Editing a minibinder against phosphinothricin N-acetyltransferase

The target was phosphinothricin N-acetyltransferase from Actinomycetes.

Target sequence: MPDIAVRPAWPDDLPQIASIYDHYVRSTTVTLEETPPDRAGWSKRYWSLAERGLPFFVAELNGRVAGYAYCAPWKTRSAYRYCVEESIYLAPWATGRRIGGVLLDRTLEECARIGMREVIAVLTMAPDVVDSNSFRLHRSRGFDVAGRLSGVGVKHGTTVDTVIMQRTLSEGFDTNRAESIDRPRVHA

Starting binder sequence: MTDEEAVKKIFEKSRENPGEPFSIEGGAKLVYSDGLSDEEAVKKFYKILKRLFPDRSRDLLEKYKK

Co-folded model of the target and the binder:
């Protein structure tokens, strides 16, 4: 009986979050990070996002962290302030239980609430591979492929591509609102 | 003791025992940076806690008020 609860991540979730990410860093090519962050690195990541008011969620199943998702700035230059990159990872024991969809939906909802316009997903895929569980998940949530960077990564002796997917959260703009003042998201 | 005084205790503990990176004390140190005065850093961290963890931050700060 799945009892999935999605909630904000707390600092005491970080050991389980780190354990999930450590698996993917050490055992897969789905992240191009080759050394998992240590405890201080995870704390810095967590609090940097908290300081910026960016979402960081966990999915809890039967009292365990089954997965996490967060958003970080796409780029640090201020012109990118309405664009975030999301990251989502599931514990290996929790894959195939629709948890990824619930986490991503909650994350996108929060991004919209805080005024983000664009969400980027960066996927690692082997050359000539055009499909994966992550790709299907993101496609099902309205992400479209924005580009494919061939051969840009190497991990575990394997050359990999980066597939950039993008979801626009603001869909209400049209030319019939031309007399409306566009609300600039840049400060003077 | 006020909430801001409890946050100040968190910063003081962070300086004395920075040890646990997954702790609130570790978080206080990381948010405190970039030339802020102690008073500014306390207010900044308190705002972060209230905004992101409104219910949990109340319980947490009550622990430091004891």
């Amino acid at each position: 009986m799945p009892d999935i609860a999605v909630r904000p991540a707390w600092p005491d979730d970080l050991p389980q979050i780190a354990s999930i990410y450590d698996h993917y860093v050490r055992s897969t090519t789905v992240t191009l990070e080759e050394t998992p962050p240590d405890r201080a690195g995870w704390s810095k990541r967590y609090w940097s996002l908290a300081e910026r008011g960016l979402p960081f969620f966990v999915a809890e199943l039967n009292g365990r962290v089954a997965g996490y998702a967060y958003c970080a700035p796409w780029k640090t230059r201020s012109a990118y302030r309405y664009c975030v990159e999301e990251s989502i990872y599931l514990a290996p024991w929790a894959t195939g239980r629709r948890i990824g969809g619930v986490l991503l939906d909650r994350t996108l909802e929060e991004c919209a609430r805080i005024g983000m316009r664009e969400v980027i997903a960066v996927l690692t895929m082997a050359p000539d591979v055009v499909d994966s569980n992550s790709f299907r998940l993101h496609r099902s949530r309205g992400f479209d492929v924005a580009g494919r960077l061939s051969g840009v990564g190497v991990k575990h002796g394997t050359t990999v591509d980066t597939v950039i997917m993008q979801r626009t959260l603001s869909e209400g703009f049209d030319t019939n609102r031309a007399e409306s003042i566009d609300r600039p998201r840049v400060h003077a | 003791m006020t909430d801001e005084e409890a946050v100040k205790k968190i910063f003081e503990k962070s300086r004395e025992n920075p040890g646990e990176p997954f702790s609130i004390e570790g978080g206080a140190k990381l948010v405190y940076s970039d030339g802020l005065s102690d008073e500014e850093a306390v207010k900044k961290f308190y705002k972060i806690l209230k905004r992101l963890f409104p219910d949990r931050s109340r319980d947490l700060l009550e622990k430091y008020k004891k």

Every structure and binding outcome described here was computed, and none was measured in an experiment.

The first trial combined Val31Thr, Ile48Gln, Arg51Gln and Phe53Tyr in the binder, and it was computed to be unfavorable. In the starting design, Val31 in helix 2 had rested on the target's Trp47. In helix 3, Ile48 had lain against the target's Ala50 and Glu51, while Arg51 made a hydrogen bond to the backbone of that glutamate. Phe53, in the following loop, had touched the target's Pro8, Trp10 and Tyr46. The variant could not be placed on the target with confidence. Making several nonpolar contacts more polar may have been costly, but no single edit could be blamed. The starting design remained the incumbent, the best so far.

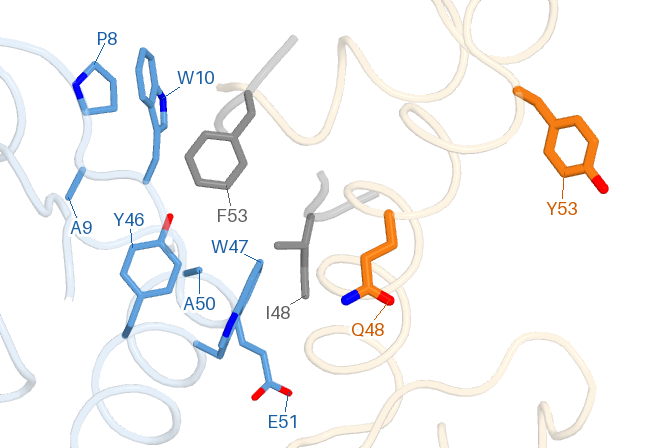
Phe53Tyr and Ile48Gln near target Trp10, Tyr46, Ala50 and Glu51, with the variant laid onto the earlier pose, old side chains in gray, new ones in orange and target residues in blue. Only one of the repeated predictions is pictured each time, with dashes for its possible hydrogen bonds; only those that persist from model to model count as bonds in the text.

The second trial made Asn17Glu, Gly26Ala, Leu30Phe and Asp55Glu, a set computed to be strongly favorable. In the binder's helix 2, Leu30 had sat against the target's Ser43, Lys44 and Trp47. Phenylalanine kept Trp47 and reached toward Ser48 and Glu51 instead, and the new Ala26 grazed the target's Ser43 and Trp47. Binder positions 17 and 55 had no lasting contact before or after. Elsewhere, the binder's Leu49 lost the target's Trp47, its Phe53 lost the target's Tyr46, and its Asp34 came close to the like charge of the target's Glu51.

A broad ring can cover more of a helix surface than leucine, and alanine favors a helix more than glycine does. Either could have helped, though neither was tested alone. All four edits were carried into the new incumbent.

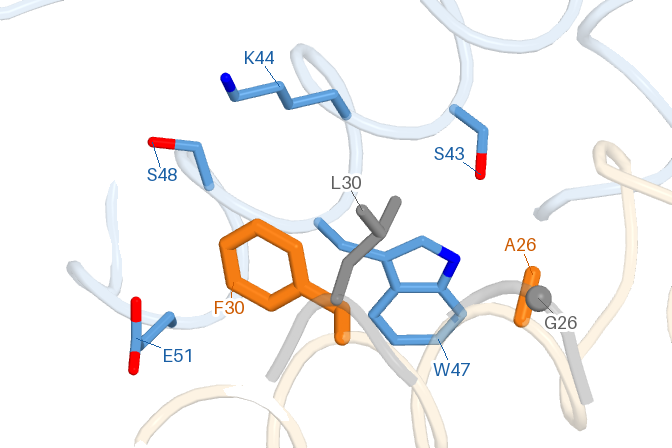
Leu30Phe and Gly26Ala beside target Ser43, Lys44, Trp47, Ser48 and Glu51.

In the third trial, Phe22Val, Lys44Gly, Phe45His and Arg56Glu together were computed to be strongly unfavorable. The binder's Phe22, in a loop, had nestled among the target's Leu14, Pro15, Arg39 and Trp42, and its Phe45 had leaned on the target's Trp47. Binder Lys44 had formed a salt bridge with target Glu51, and binder Arg56 another with target Asp12. No reliable pose emerged for the variant. It had shrunk one ring to a short branch, made another polar, removed a positive charge and reversed a second, so there were many possible causes. The incumbent stayed.

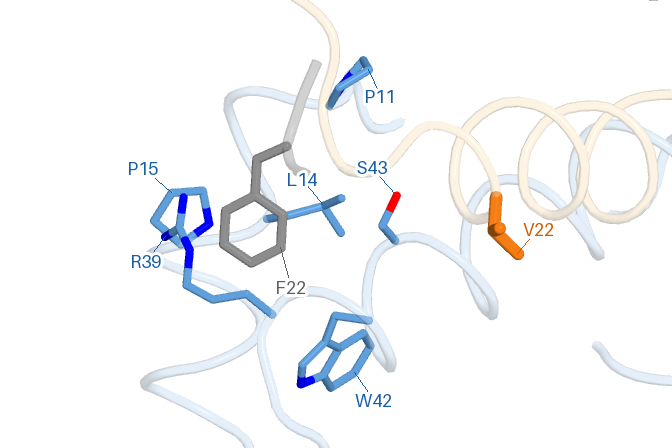
Phe22Val near target Leu14, Pro15, Arg39 and Trp42, with the variant laid onto the earlier pose.

The fourth trial was Lys29Leu alone, and the computed effect was strongly unfavorable. Neither lysine nor leucine at this position in the binder's helix 2 kept any contact with the target, so the contacts did not explain the result. An effect on the binder's own fold was one possibility. Lys29 was retained.

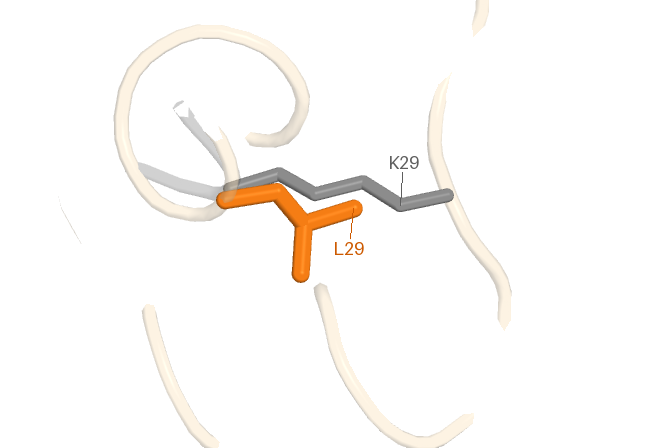
Lys29Leu, with no target residue close enough to be drawn.

Glu20Met, Phe22His, Phe30Glu and Leu60Trp made up the fifth trial, which was computed to be highly unfavorable. The binder's Glu20 had paired with the target's Arg39, a salt bridge that methionine cannot make. Histidine put a smaller, more polar ring in place of Phe22, and glutamate put a negative charge where Phe30 had covered the target's Trp47 and Glu51. The binder's Leu60, in helix 4, had only brushed the target's Trp10. The variant had no trustworthy placement, leaving these liabilities plausible but unseparated, and it was discarded.

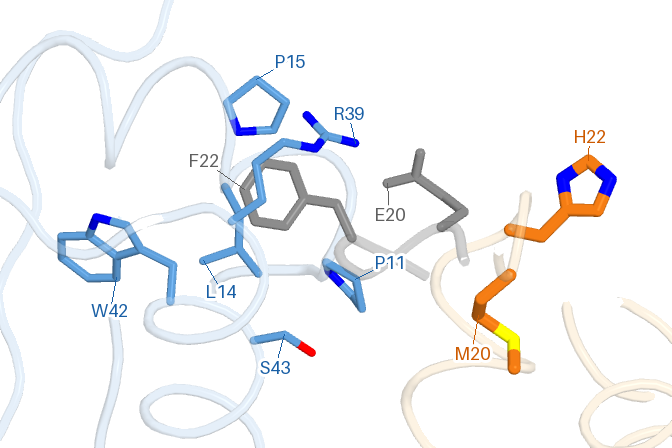
Phe22His and Glu20Met near target Leu14, Pro15, Arg39 and Trp42, with the variant laid onto the earlier pose.

The sixth trial, Ile48Ala, was computed to be unfavorable by a wide margin. From the binder's helix 3, isoleucine had pressed against the target's Ala50 and Glu51, and with alanine there the pose became uncertain. Because this edit came alone, the loss could be assigned to it. Alanine suits a helix well, so the likelier problem was the missing nonpolar bulk, which may have both filled the interface and supported neighboring binder side chains. Ile48 stayed.

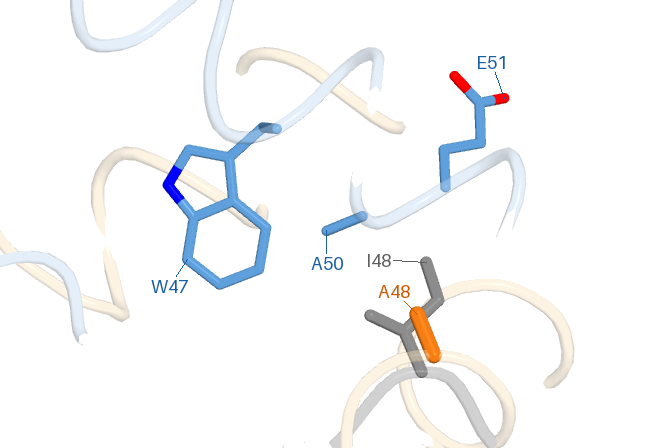
Ile48Ala beside target Trp47, Ala50 and Glu51.

For the seventh trial, the pair Pro21Tyr and Arg56Gln was computed to be unfavorable. Tyrosine kept what the binder's loop proline had offered, a contact with the target's Arg39 and a backbone hydrogen bond to its Ser43, and it added a contact with the target's Ala40. Glutamine still lay on the target's Trp10 and avoided the like charge of its Arg7, but gave up the salt bridge to its Asp12. The binder's Glu20 also lost its bridge to the target's Arg39. Those lost charge pairs may have outweighed the gains, which included binder Arg51 meeting target Gly53 and binder Asp34 no longer crowding target Glu51. Neither edit was kept.

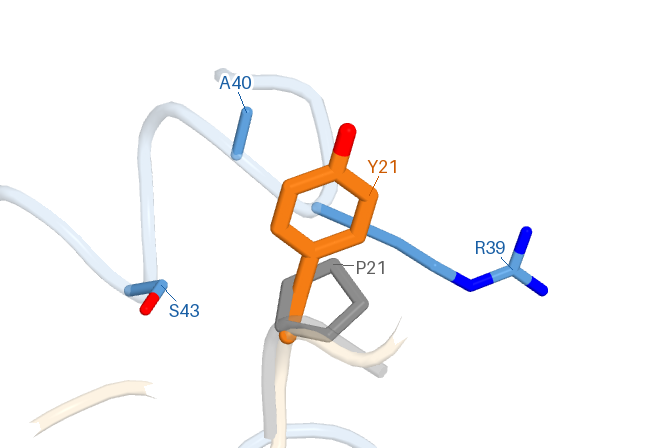
Pro21Tyr beside target Arg39, Ala40 and Ser43.

The eighth trial brought Asp34Leu and Arg58Lys, and the result was computed to be favorable. Asp34, in the binder's helix 2, had held a negative charge near the target's Glu51. Leucine removed that charge and settled against the glutamate, whose side chain has a nonpolar stem. Binder position 58 stayed clear of the target with either residue. Trading repulsion for packing was the more natural explanation, although the two edits were never separated. Both passed into the new incumbent.

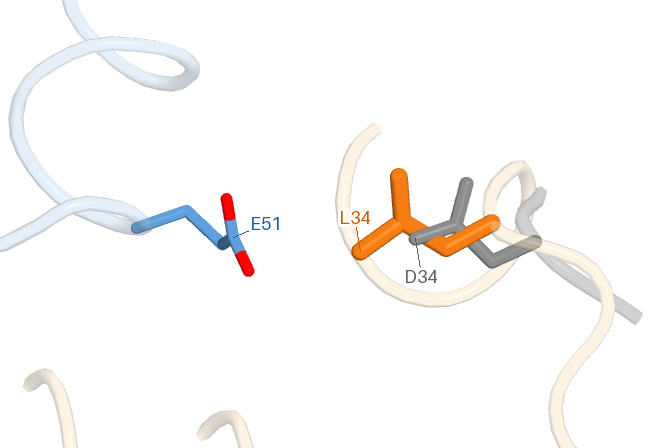
Asp34Leu beside target Glu51.

Tyr32Leu, the ninth trial, was computed to be essentially neutral. Neither side chain at this position in the binder's helix 2 engaged the target steadily. Lys29, in the same helix, had also lacked contacts and yet was sensitive, so an absence of contacts did not by itself show that a position was free to change. The incumbent kept Tyr32.

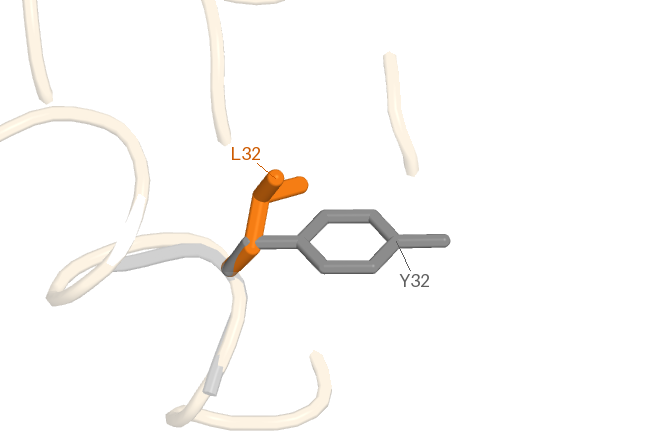
Tyr32Leu, with no target residue near enough to be shown.

The tenth trial tested Phe22Tyr, which made little computed difference. Tyrosine occupied the same spot among the target's Leu14, Pro15, Arg39 and Trp42. The six-membered ring was preserved, and the site apparently had room for the hydroxyl without profiting from it. The binder kept Phe22.

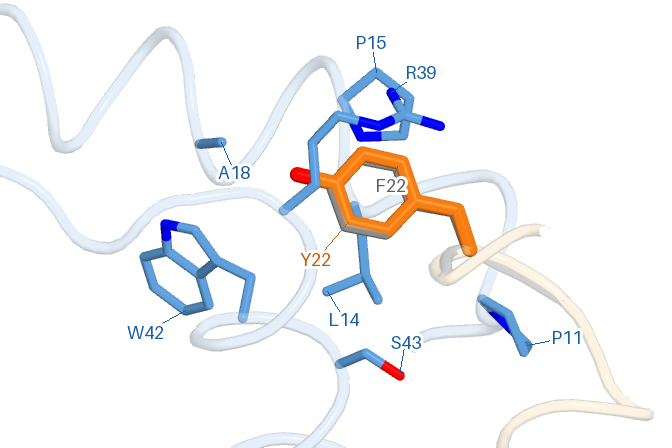
Phe22Tyr among target Leu14, Pro15, Arg39 and Trp42.

In the eleventh trial, Phe22Gln was computed to be very unfavorable. Glutamine lost the ring's close fit and only skimmed the target's Pro11, Asp12 and Arg39. The nearby binder residue Ile24 also let go of the target's Pro11. Taken with the tyrosine result, this suggested that a large, flat ring filled the mostly nonpolar pocket and steadied its neighbors. The earlier valine and histidine variants fitted that reading, though they had carried other edits. The incumbent was unchanged.

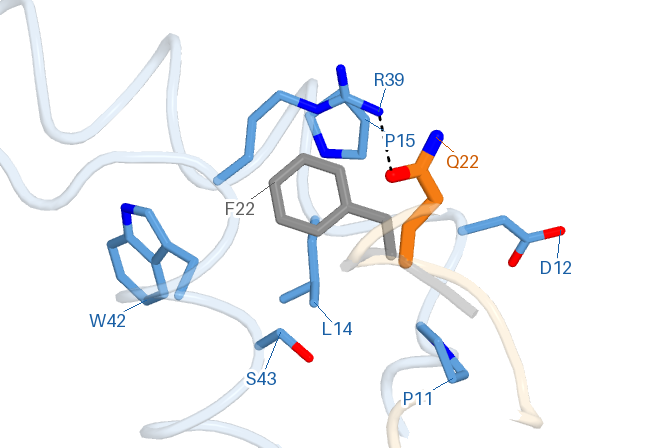
Phe22Gln near target Pro11, Asp12, Leu14, Pro15, Arg39 and Trp42.

The twelfth trial paired Arg51Tyr with Leu52Tyr and was computed to be unfavorable. In the binder's helix 3, Arg51 had donated a hydrogen bond to the backbone of the target's Ala50, and Leu52 had rested on the same residue. Tyr51 found no lasting partner, while Tyr52 shifted to the target's Gly53, touching it and bonding to its backbone. Arginine suits the exposed carbonyls at the end of a target helix, and the new bond apparently did not make up for what the two original residues had supplied. Both were retained.

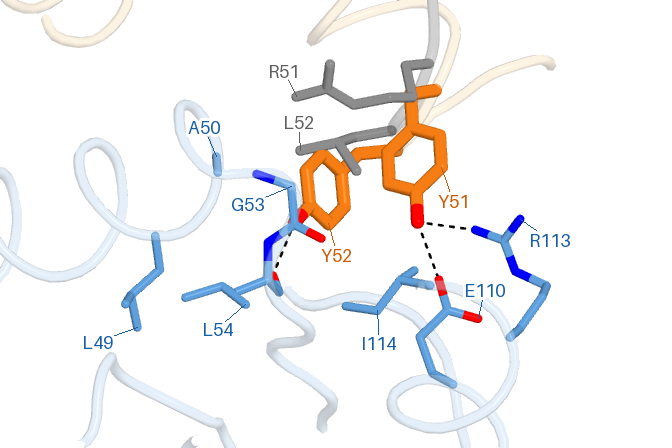
Leu52Tyr and Arg51Tyr near target Ala50 and Gly53.

The thirteenth trial introduced Pro21Leu, Ala26Leu, Ile48Leu and Phe53Leu, a combination computed to be sharply unfavorable. In the binder, Leu21 lost the backbone hydrogen bond to the target's Ser43 and scarcely reached the target's Arg39, and the salt bridge from Glu20 vanished. Leu26 sat against the target's Ser43, and Leu48 kept the same partners as isoleucine. Leu53 held the target's Trp10 but not its Trp47, which binder Leu52 picked up. Both replacements of Pro21 had now coincided with losing the Glu20 bridge, hinting that proline's rigidity helped to position the loop. Neither had been isolated, however. The incumbent stood.

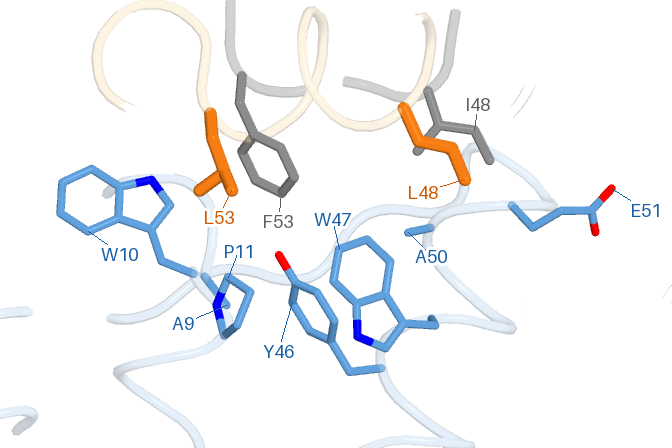
Phe53Leu and Ile48Leu near target Trp10, Trp47, Ala50 and Glu51.

In the fourteenth trial, the single edit Phe53Asn was computed to be favorable. The binder's loop phenylalanine had touched the target's Trp10 and Trp47. Asparagine kept only Trp10, but the binder's Leu52 gained contact with both tryptophans. The smaller residue may have let that leucine settle closer, and asparagine also suits the turns that follow helices. Leucine at position 53 had allowed part of the same shift, but amid other edits, so it offered no clean comparison. Asn53 joined the incumbent.

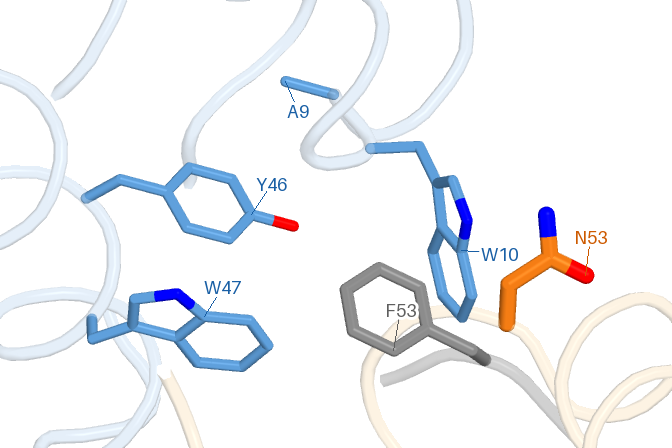
Phe53Asn beside target Trp10, Tyr46 and Trp47.

The fifteenth trial applied Glu20Asp, Ile24Leu, Asn53Phe and Arg56Gln, and it was computed to be strongly unfavorable. The binder's Asp20 preserved the salt bridge to the target's Arg39. Ile24, in the binder's helix 2, had spanned the target's Trp10, Pro11 and Trp47, whereas leucine reached only Trp47. Gln56 lost the bridge to the target's Asp12 and made just a glancing contact with its Trp10. The restored Phe53 touched that tryptophan, but binder Leu52 no longer did. Thinner coverage of the target's Trp10 was a plausible shared cause, though the individual costs were unknown. None of these edits was kept.

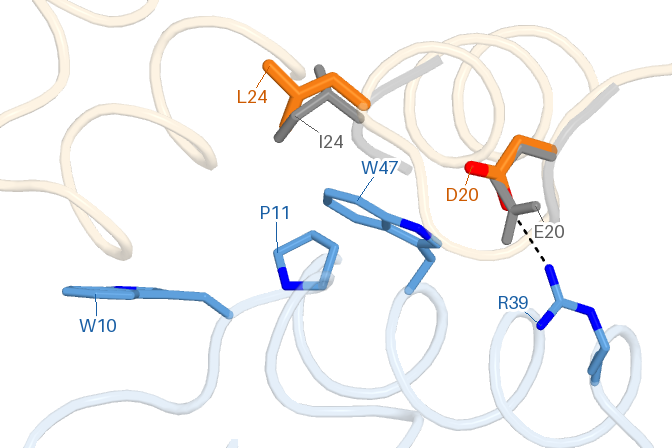
Ile24Leu and Glu20Asp near target Trp10, Pro11, Arg39 and Trp47.

The best design overall was therefore the one from the fourteenth trial, carrying Asn17Glu, Gly26Ala, Leu30Phe, Asp34Leu, Phe53Asn, Asp55Glu and Arg58Lys. It was computed to be far more favorable than the start, and its interface was predicted with confidence.

Final binder sequence: MTDEEAVKKIFEKSREEPGEPFSIEAGAKFVYSLGLSDEEAVKKFYKILKRLNPERSKDLLEKYKK

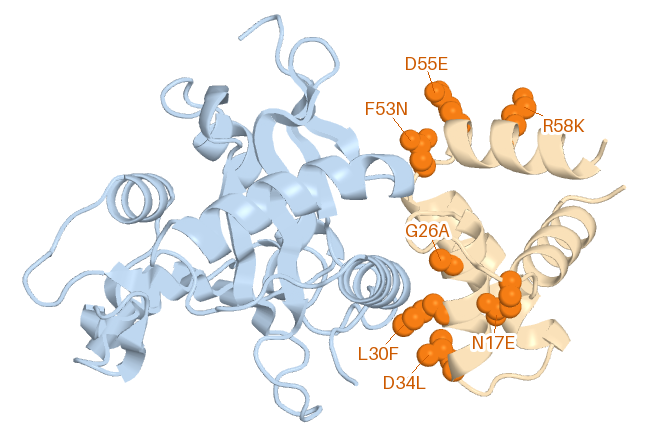
The whole final complex, with the target in pale blue, the binder in pale orange and the side chains that differ from the start as orange spheres.

For this target, the predictions favored a nonpolar center with matched charges around it. The clearest preferences in the binder were a phenylalanine or tyrosine at 22, in the pocket by the target's Leu14 and Trp42, and isoleucine's bulk at 48, against the target's Ala50 and Glu51. Binder Ile24, Phe30, Phe45 and Leu52 covered the target's Trp47, and asparagine was preferred to phenylalanine at 53, where it seemed to let Leu52 reach the target's Trp10 as well.

On evidence from combined edits, the predictions also favored keeping the binder's Glu20 opposite target Arg39, Lys44 opposite target Glu51 and Arg56 opposite target Asp12. The same held for binder Pro21 in the loop, Arg51 at the end of the target's helix and a nonpolar residue at 34. They argued against a small or polar replacement for the ring at binder position 22, alanine at 48, negative charge beside the target's Glu51, and leucine in place of the binder's Lys29, even though that residue made no steady contact with the target.